The target is a bacteriocin immunity protein from Companilactobacillus, or possibly one domain of it.

Target sequence: MKKEAKLDLINNLLNELNSTLDNKDAKNFVFIAYSVINKPEKISMRVKEIPDALDELDRNFIALSQNDYHFSDESMKVYRQLRKLALSKFGHGWGGLIAAKLW

The site is mostly helical, with a loop from Tyr69 to Ser72. Nonpolar and aromatic residues such as Phe61, Ile62, Phe71, Met76 and Tyr79 sit alongside charged ones, including Asp55, Asp73, Arg80 and Arg83. The design is a 68-residue minibinder that meets this surface with two helices.

Starting design: EDEEEEEDEEEEEEREELEELLEILEELLDRAFEAYERSRDPGERRRLSQIFFFLMIIIRRVRRALNQ

Folding the sequences together gives this model.
């Protein structure tokens, strides 16, 4: 998958995730991740921000779940799609993910 | 018998074990989410989402150990 296509898909999933959330803190955490990813001018640098931005999002969502926030079914689905896409690498692509599931 | 070579082999083995653990944890995360999606019992769904986020805590700790 090309860097621009991956970035577009991640940004679309971040926007979708935000639209499914009913908690202002959760929405803010998604906005922060989006802002961190899209701050650099170069696409290649934006792609490099994805791992750290999503790790921080993961940390904040874990904290919300520990403070009795219940993610909706739709939020959970979009969040998982976002994580799976963000953790994929160009060298592994769809084939790598399929092979890992078939073990 | 070089202690430095033994320490390097131990560190490489530990890293390989952490990488294997991470793969297993990511698979467990996928399975927990799949069970969550199939469940129609609200109590079970709540417990499965808690398991999902608990697994994420462990996964984050393993990733941080690999990045050091």
């Amino acid at each position: 998958m090309k860097k621009e296509a991956k970035l577009d898909l991640i940004n679309n999933l971040l926007n979708e995730l935000n639209s499914t959330l009913d908690n202002k803190d959760a929405k803010n955490f998604v906005f922060i991740a989006y802002s961190v990813i899209n701050k650099p001018e170069k696409i290649s640098m934006r792609v490099k921000e994805i791992p750290d931005a999503l790790d921080e999002l993961d940390r904040n969502f874990i904290a919300l779940s520990q403070n009795d926030y219940h993610f909706s079914d739709e939020s959970m689905k979009v969040y998982r799609q976002l994580r799976k896409l963000a953790l994929s690498k160009f060298g592994h692509g769809w084939g790598g993910l399929i092979a890992a599931k078939l073990w | 018998e070089d202690e430095e070579e033994e320490e390097d082999e131990e560190e490489e083995e530990e890293r390989e074990e952490l990488e294997e653990l991470l793969e297993i944890l990511e698979e467990l995360l996928d399975r927990a989410f799949e069970a969550y999606e199939r469940s129609r019992d609200p109590g079970e769904r709540r417990r499965l989402s808690q398991i999902f986020f608990f697994l994420m805590i462990i996964i984050r700790r393993v990733r941080r150990a690999l990045n050091q």

All structures and binding outcomes here are computed estimates, and none has been measured.

## Step 1: Y36F

What does Y36F do in the binder's first helix?

Prediction: It scores below the starting design. Tyr36 rests against the target's Met76 and Asp73, hydrogen bonding to the latter. Phenylalanine lacks the hydroxyl for that bond, a plausible cause, though the variant cannot be placed reliably.

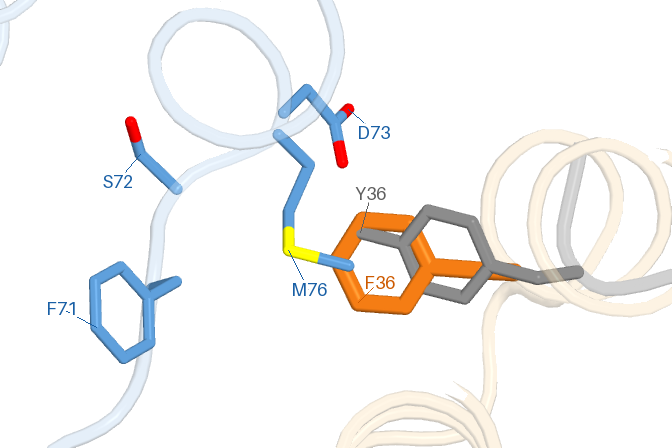
Y36F near the target's Asp73 and Met76, with the old side chain gray, the new one orange and target residues blue. Each close-up shows one of several predicted models, with close polar atoms joined by dashes; a bond that most other predictions lack is treated as absent in the text.

## Step 2: R63K

How does R63K fare in the second helix?

Prediction: The score is about unchanged. Arg63 touches the target's Leu87 and lies near its positive Arg83. Lysine gives up the Leu87 contact and keeps the like-charge pairing, so any repulsion probably remains.

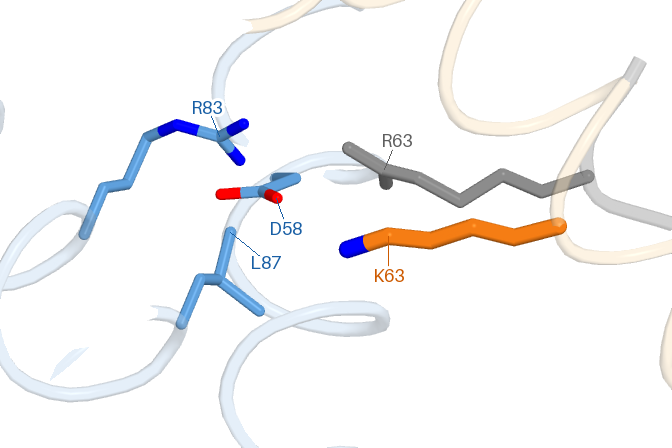
R63K beside the target's Arg83 and Leu87.

## Step 3: F53M

What happens with F53M, midway along the second helix?

Prediction: It diminishes binding. Phe53 nestles among the target's Phe61, Ile62, Ser65, Phe71, Met76 and Tyr79. Flexible methionine may fill that space less well than a flat ring, but its pose is too uncertain to tell.

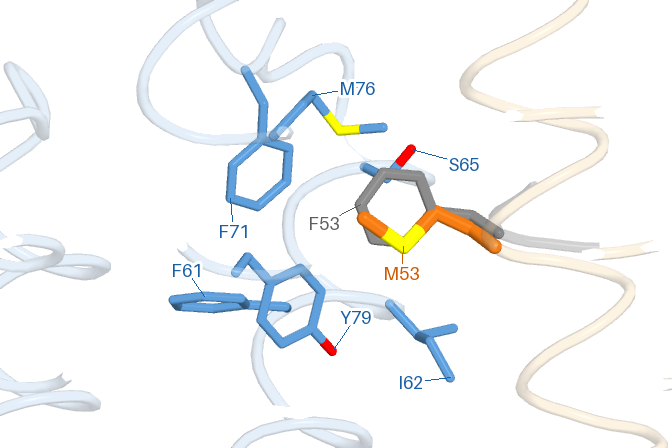
F53M among the target's Phe61, Ile62, Phe71 and Tyr79.

## Step 4: F33K

What comes of F33K in the first helix?

Prediction: The variant scores far below the starting design. Phe33 lies across the target's Met76, Lys77 and Arg80. No dependable pose emerges for lysine, but it would presumably replace broad nonpolar contact with a positive charge beside positive neighbors.

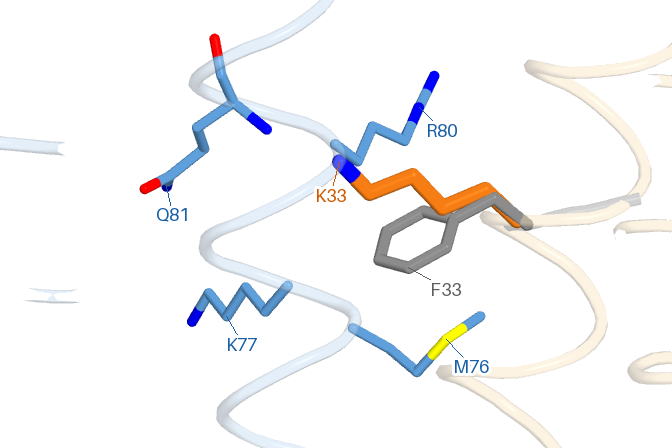
F33K, laid onto the earlier design's pose, near the target's Met76, Lys77 and Arg80.

## Step 5: R45K

How does the second helix take R45K?

Prediction: The replacement boosts binding. Arg45 forms a salt bridge with the target's Asp73, which lysine only grazes in this model, so the contacts do not explain the gain. R45K is carried forward.

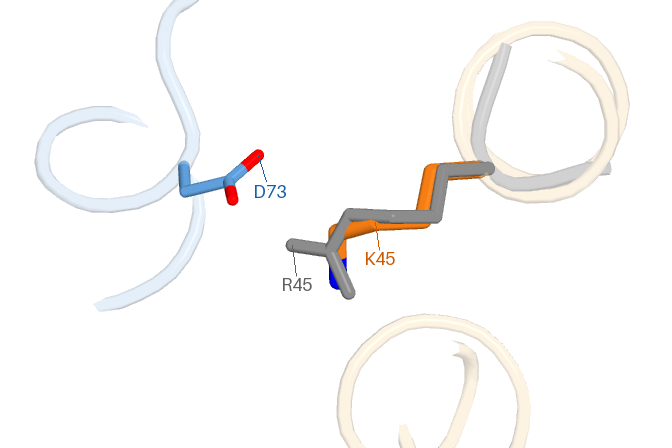
R45K near the target's Asp73, with the old binder laid onto the new pose.

## Step 6: S49Q

What about S49Q, one turn farther along?

Prediction: It scores far above the best design so far. Ser49 hardly reaches the target's Met76. The longer glutamine settles against Met76 and Phe71 and hydrogen bonds to the Phe71 backbone, probably anchoring the helix to the loop. Although the binder's Met56 loses touch with Tyr79, S49Q joins R45K.

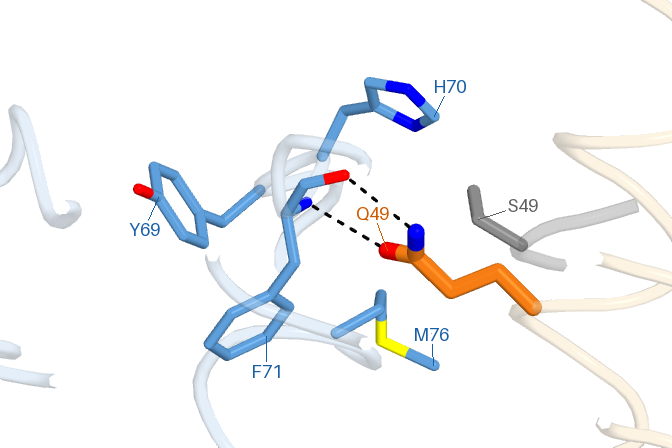
S49Q beside the target's Phe71 and Met76.

## Step 7: M56L

Does M56L make a difference?

Prediction: Binding stays much the same. Met56 contacts the target's Asp58, Ile62 and Arg83, and leucine trades Asp58 for Tyr79. Either nonpolar side chain seems to serve, and methionine stays.

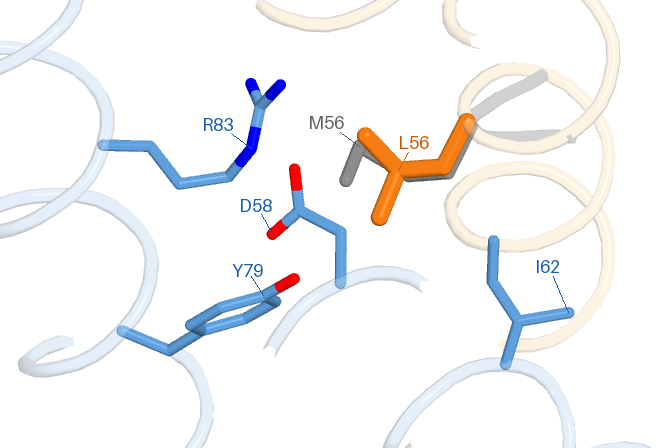
M56L among the target's Asp58, Ile62, Tyr79 and Arg83.

## Step 8: E34D

What follows from E34D in the first helix?

Prediction: It scores level with the best design so far. Glu34 has no lasting target contact, while aspartate forms a salt bridge with Arg80. That may add little because the binder's Asp30 already pairs with this arginine. Glu34 stays.

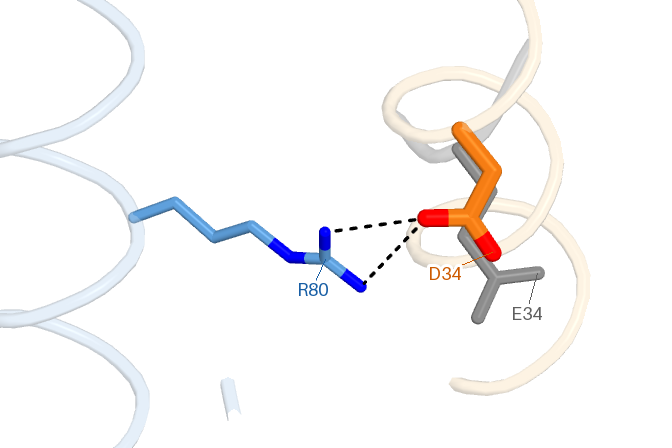
E34D near the target's Arg80.

## Step 9: R60S

How does R60S play out in the second helix?

Prediction: The replacement diminishes binding. Arg60 makes a salt bridge with the target's Asp55 and lies along Asp58, Ile62 and the like-charged Arg59. Serine merely brushes Asp55 and Arg59. The binder's Arg63 picks up a bridge to Asp55, apparently without making up the loss.

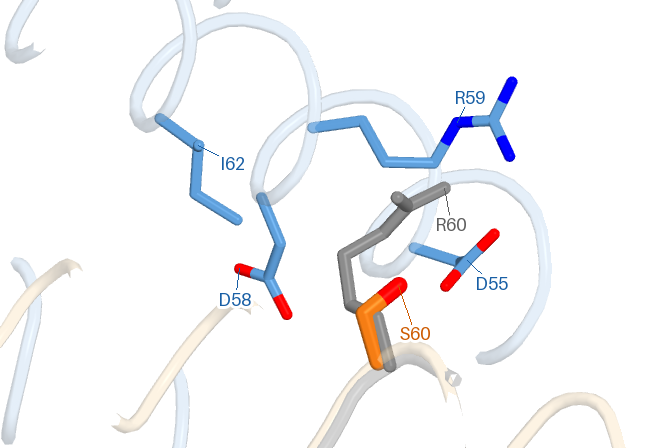
R60S near the target's Asp55, Asp58, Arg59 and Ile62.

## Step 10: F53A

What is the effect of F53A?

Prediction: Binding falls sharply. Alanine leaves the ring's pocket largely empty, just skimming the target's Ile62 and Ser65, and the binder shifts. New salt bridges from its Glu34 and Glu37 to the target's Arg80 seem a poor substitute for the lost packing.

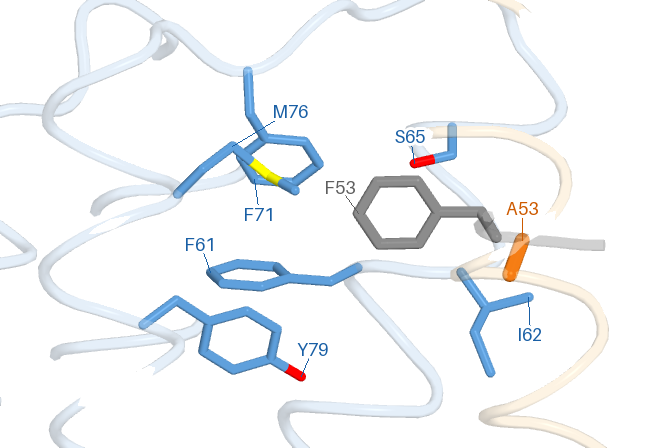
F53A among the target's Phe61, Ile62, Ser65 and Phe71.

## Step 11: R60H

Where does R60H land?

Prediction: It lands below the best design so far. Histidine touches and hydrogen bonds to the target's Asp55, but loses arginine's salt bridge and its contacts with Asp58, Arg59 and Ile62. Together with serine, this suggests that length and positive charge are useful here.

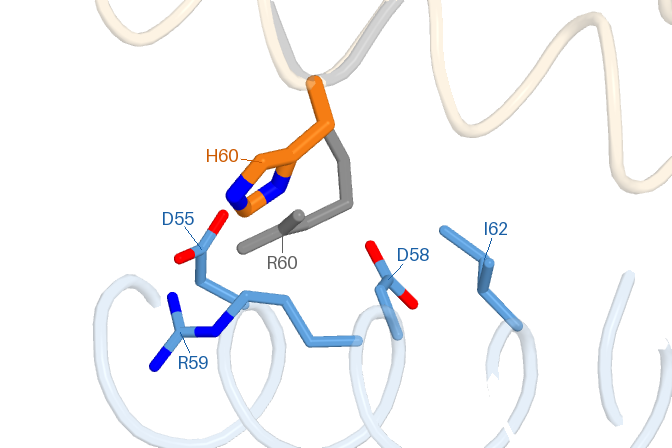
R60H near the target's Asp55, Asp58, Arg59 and Ile62.

## Step 12: F53L

How does F53L compare?

Prediction: It greatly diminishes binding. Leucine meets the target's Ile62 and Gln66 but misses the aromatic residues that phenylalanine reaches. The binder's Gln49 also stops packing against Phe71 and Met76, so the disturbance seems to spread.

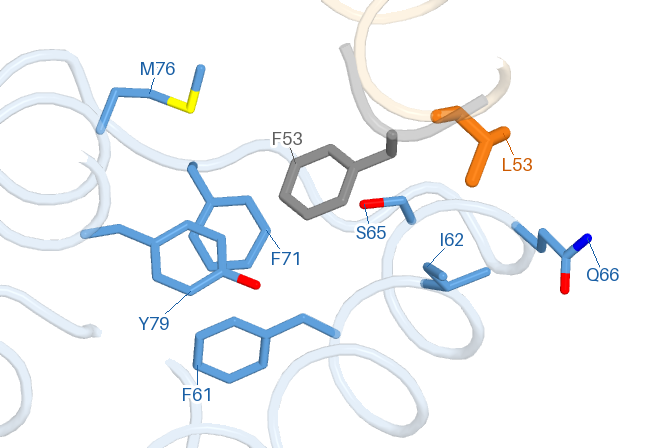
F53L among the target's Ile62, Gln66, Phe71 and Tyr79.

## Step 13: F53I

What does F53I bring?

Prediction: The score drops far below the best design so far. Of the ring's target partners, isoleucine keeps only Ile62 and Ser65. With methionine, alanine and leucine also scoring lower, the pocket appears to need a ring's size and shape as well as nonpolar character.

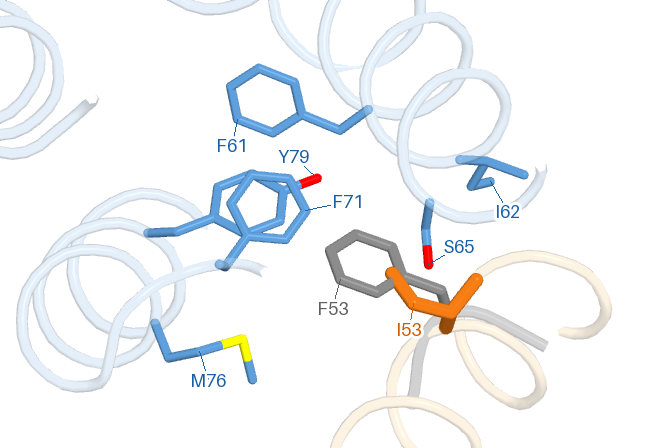
F53I among the target's Phe61, Ile62, Ser65 and Phe71.

## Step 14: Q49A

What happens with Q49A?

Prediction: A large loss of binding follows. Alanine gives up glutamine's hydrogen bond and packing with the target's Phe71, and scarcely meets Met76. Like the original serine, it is probably too short to reach the loop.

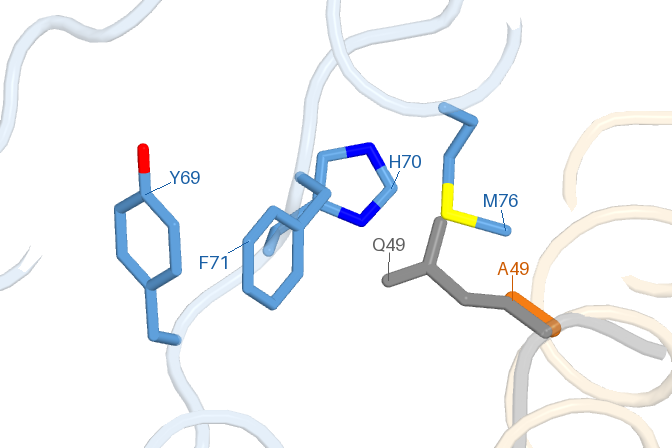
Q49A beside the target's Phe71 and Met76.

## Step 15: L29K

How does the first helix respond to L29K?

Prediction: The variant scores far below the best design so far. Leu29 leans on the target's Arg83, whereas lysine finds no stable partner. The pose moves, and the binder's Glu26 loses its salt bridge to Arg83. Charge repulsion and lost nonpolar packing may both contribute.

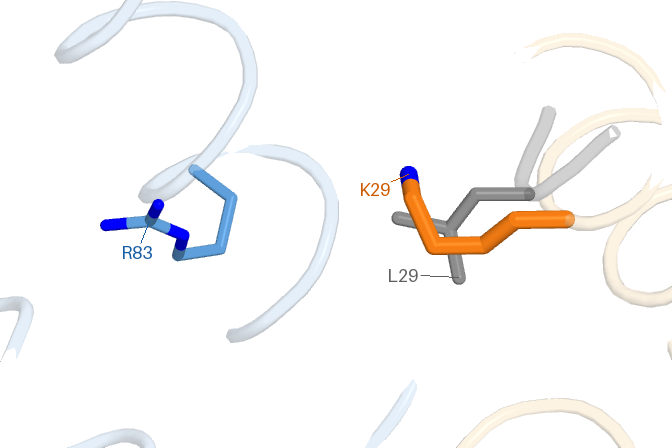
L29K beside the target's Arg83.

## Step 16: E27R

What does the charge reversal E27R do?

Prediction: It leaves binding essentially unchanged. Neither glutamate nor arginine makes a persistent target contact, which probably explains the tolerance. Glu27 stays.

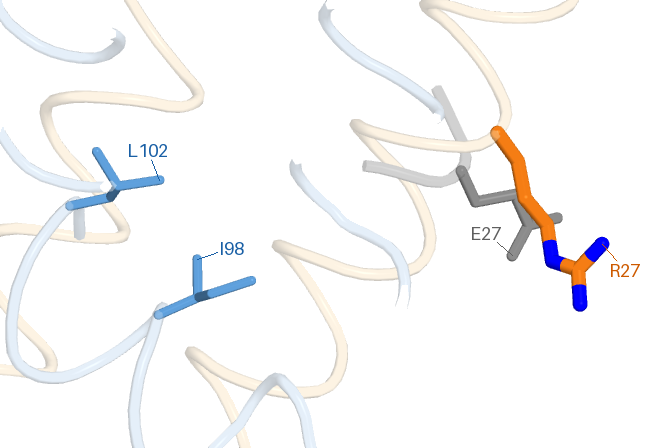
E27R with the target's Ile98 and Leu102.

## What this target wants

The best design overall carries R45K/S49Q and scores far above the start, with a confidently predicted interface. In this model, its Lys45 does form a salt bridge with the target's Asp73.

Final design: EDEEEEEDEEEEEEREELEELLEILEELLDRAFEAYERSRDPGEKRRLQQIFFFLMIIIRRVRRALNQ

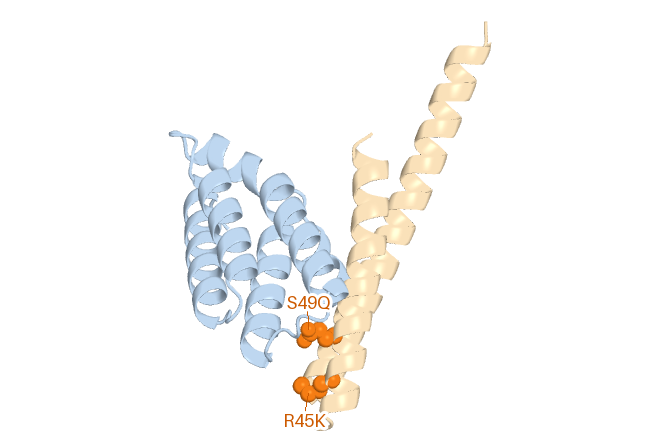
The final complex, with the target pale blue, the binder pale orange and the side chains changed by R45K/S49Q as orange spheres.

The predictions favor an aromatic center on the binder: Phe53 in the pocket around the target's Phe61, Ile62, Phe71 and Tyr79, Phe33 across Met76, Lys77 and Arg80, and Tyr36 with its hydroxyl available to Asp73. Binder position 49 does best with glutamine, long and polar enough to bond to the Phe71 backbone. Nonpolar side chains suit the area by Arg83, with leucine at binder position 29 and methionine or leucine at 56.

Around this center, the models favor complementary charges: the binder's Arg60 facing Asp55, and lysine over arginine at 45 near Asp73. Its Glu26 and Asp30 pair with the target's Arg83 and Arg80, though neither was replaced. Binder positions 27, 34 and 63 tolerate the replacements tried.

The predictions argue against non-aromatic side chains at binder position 53, short ones at 49, serine or histidine at 60, and lysine at 29 or 33, where the target is already positive.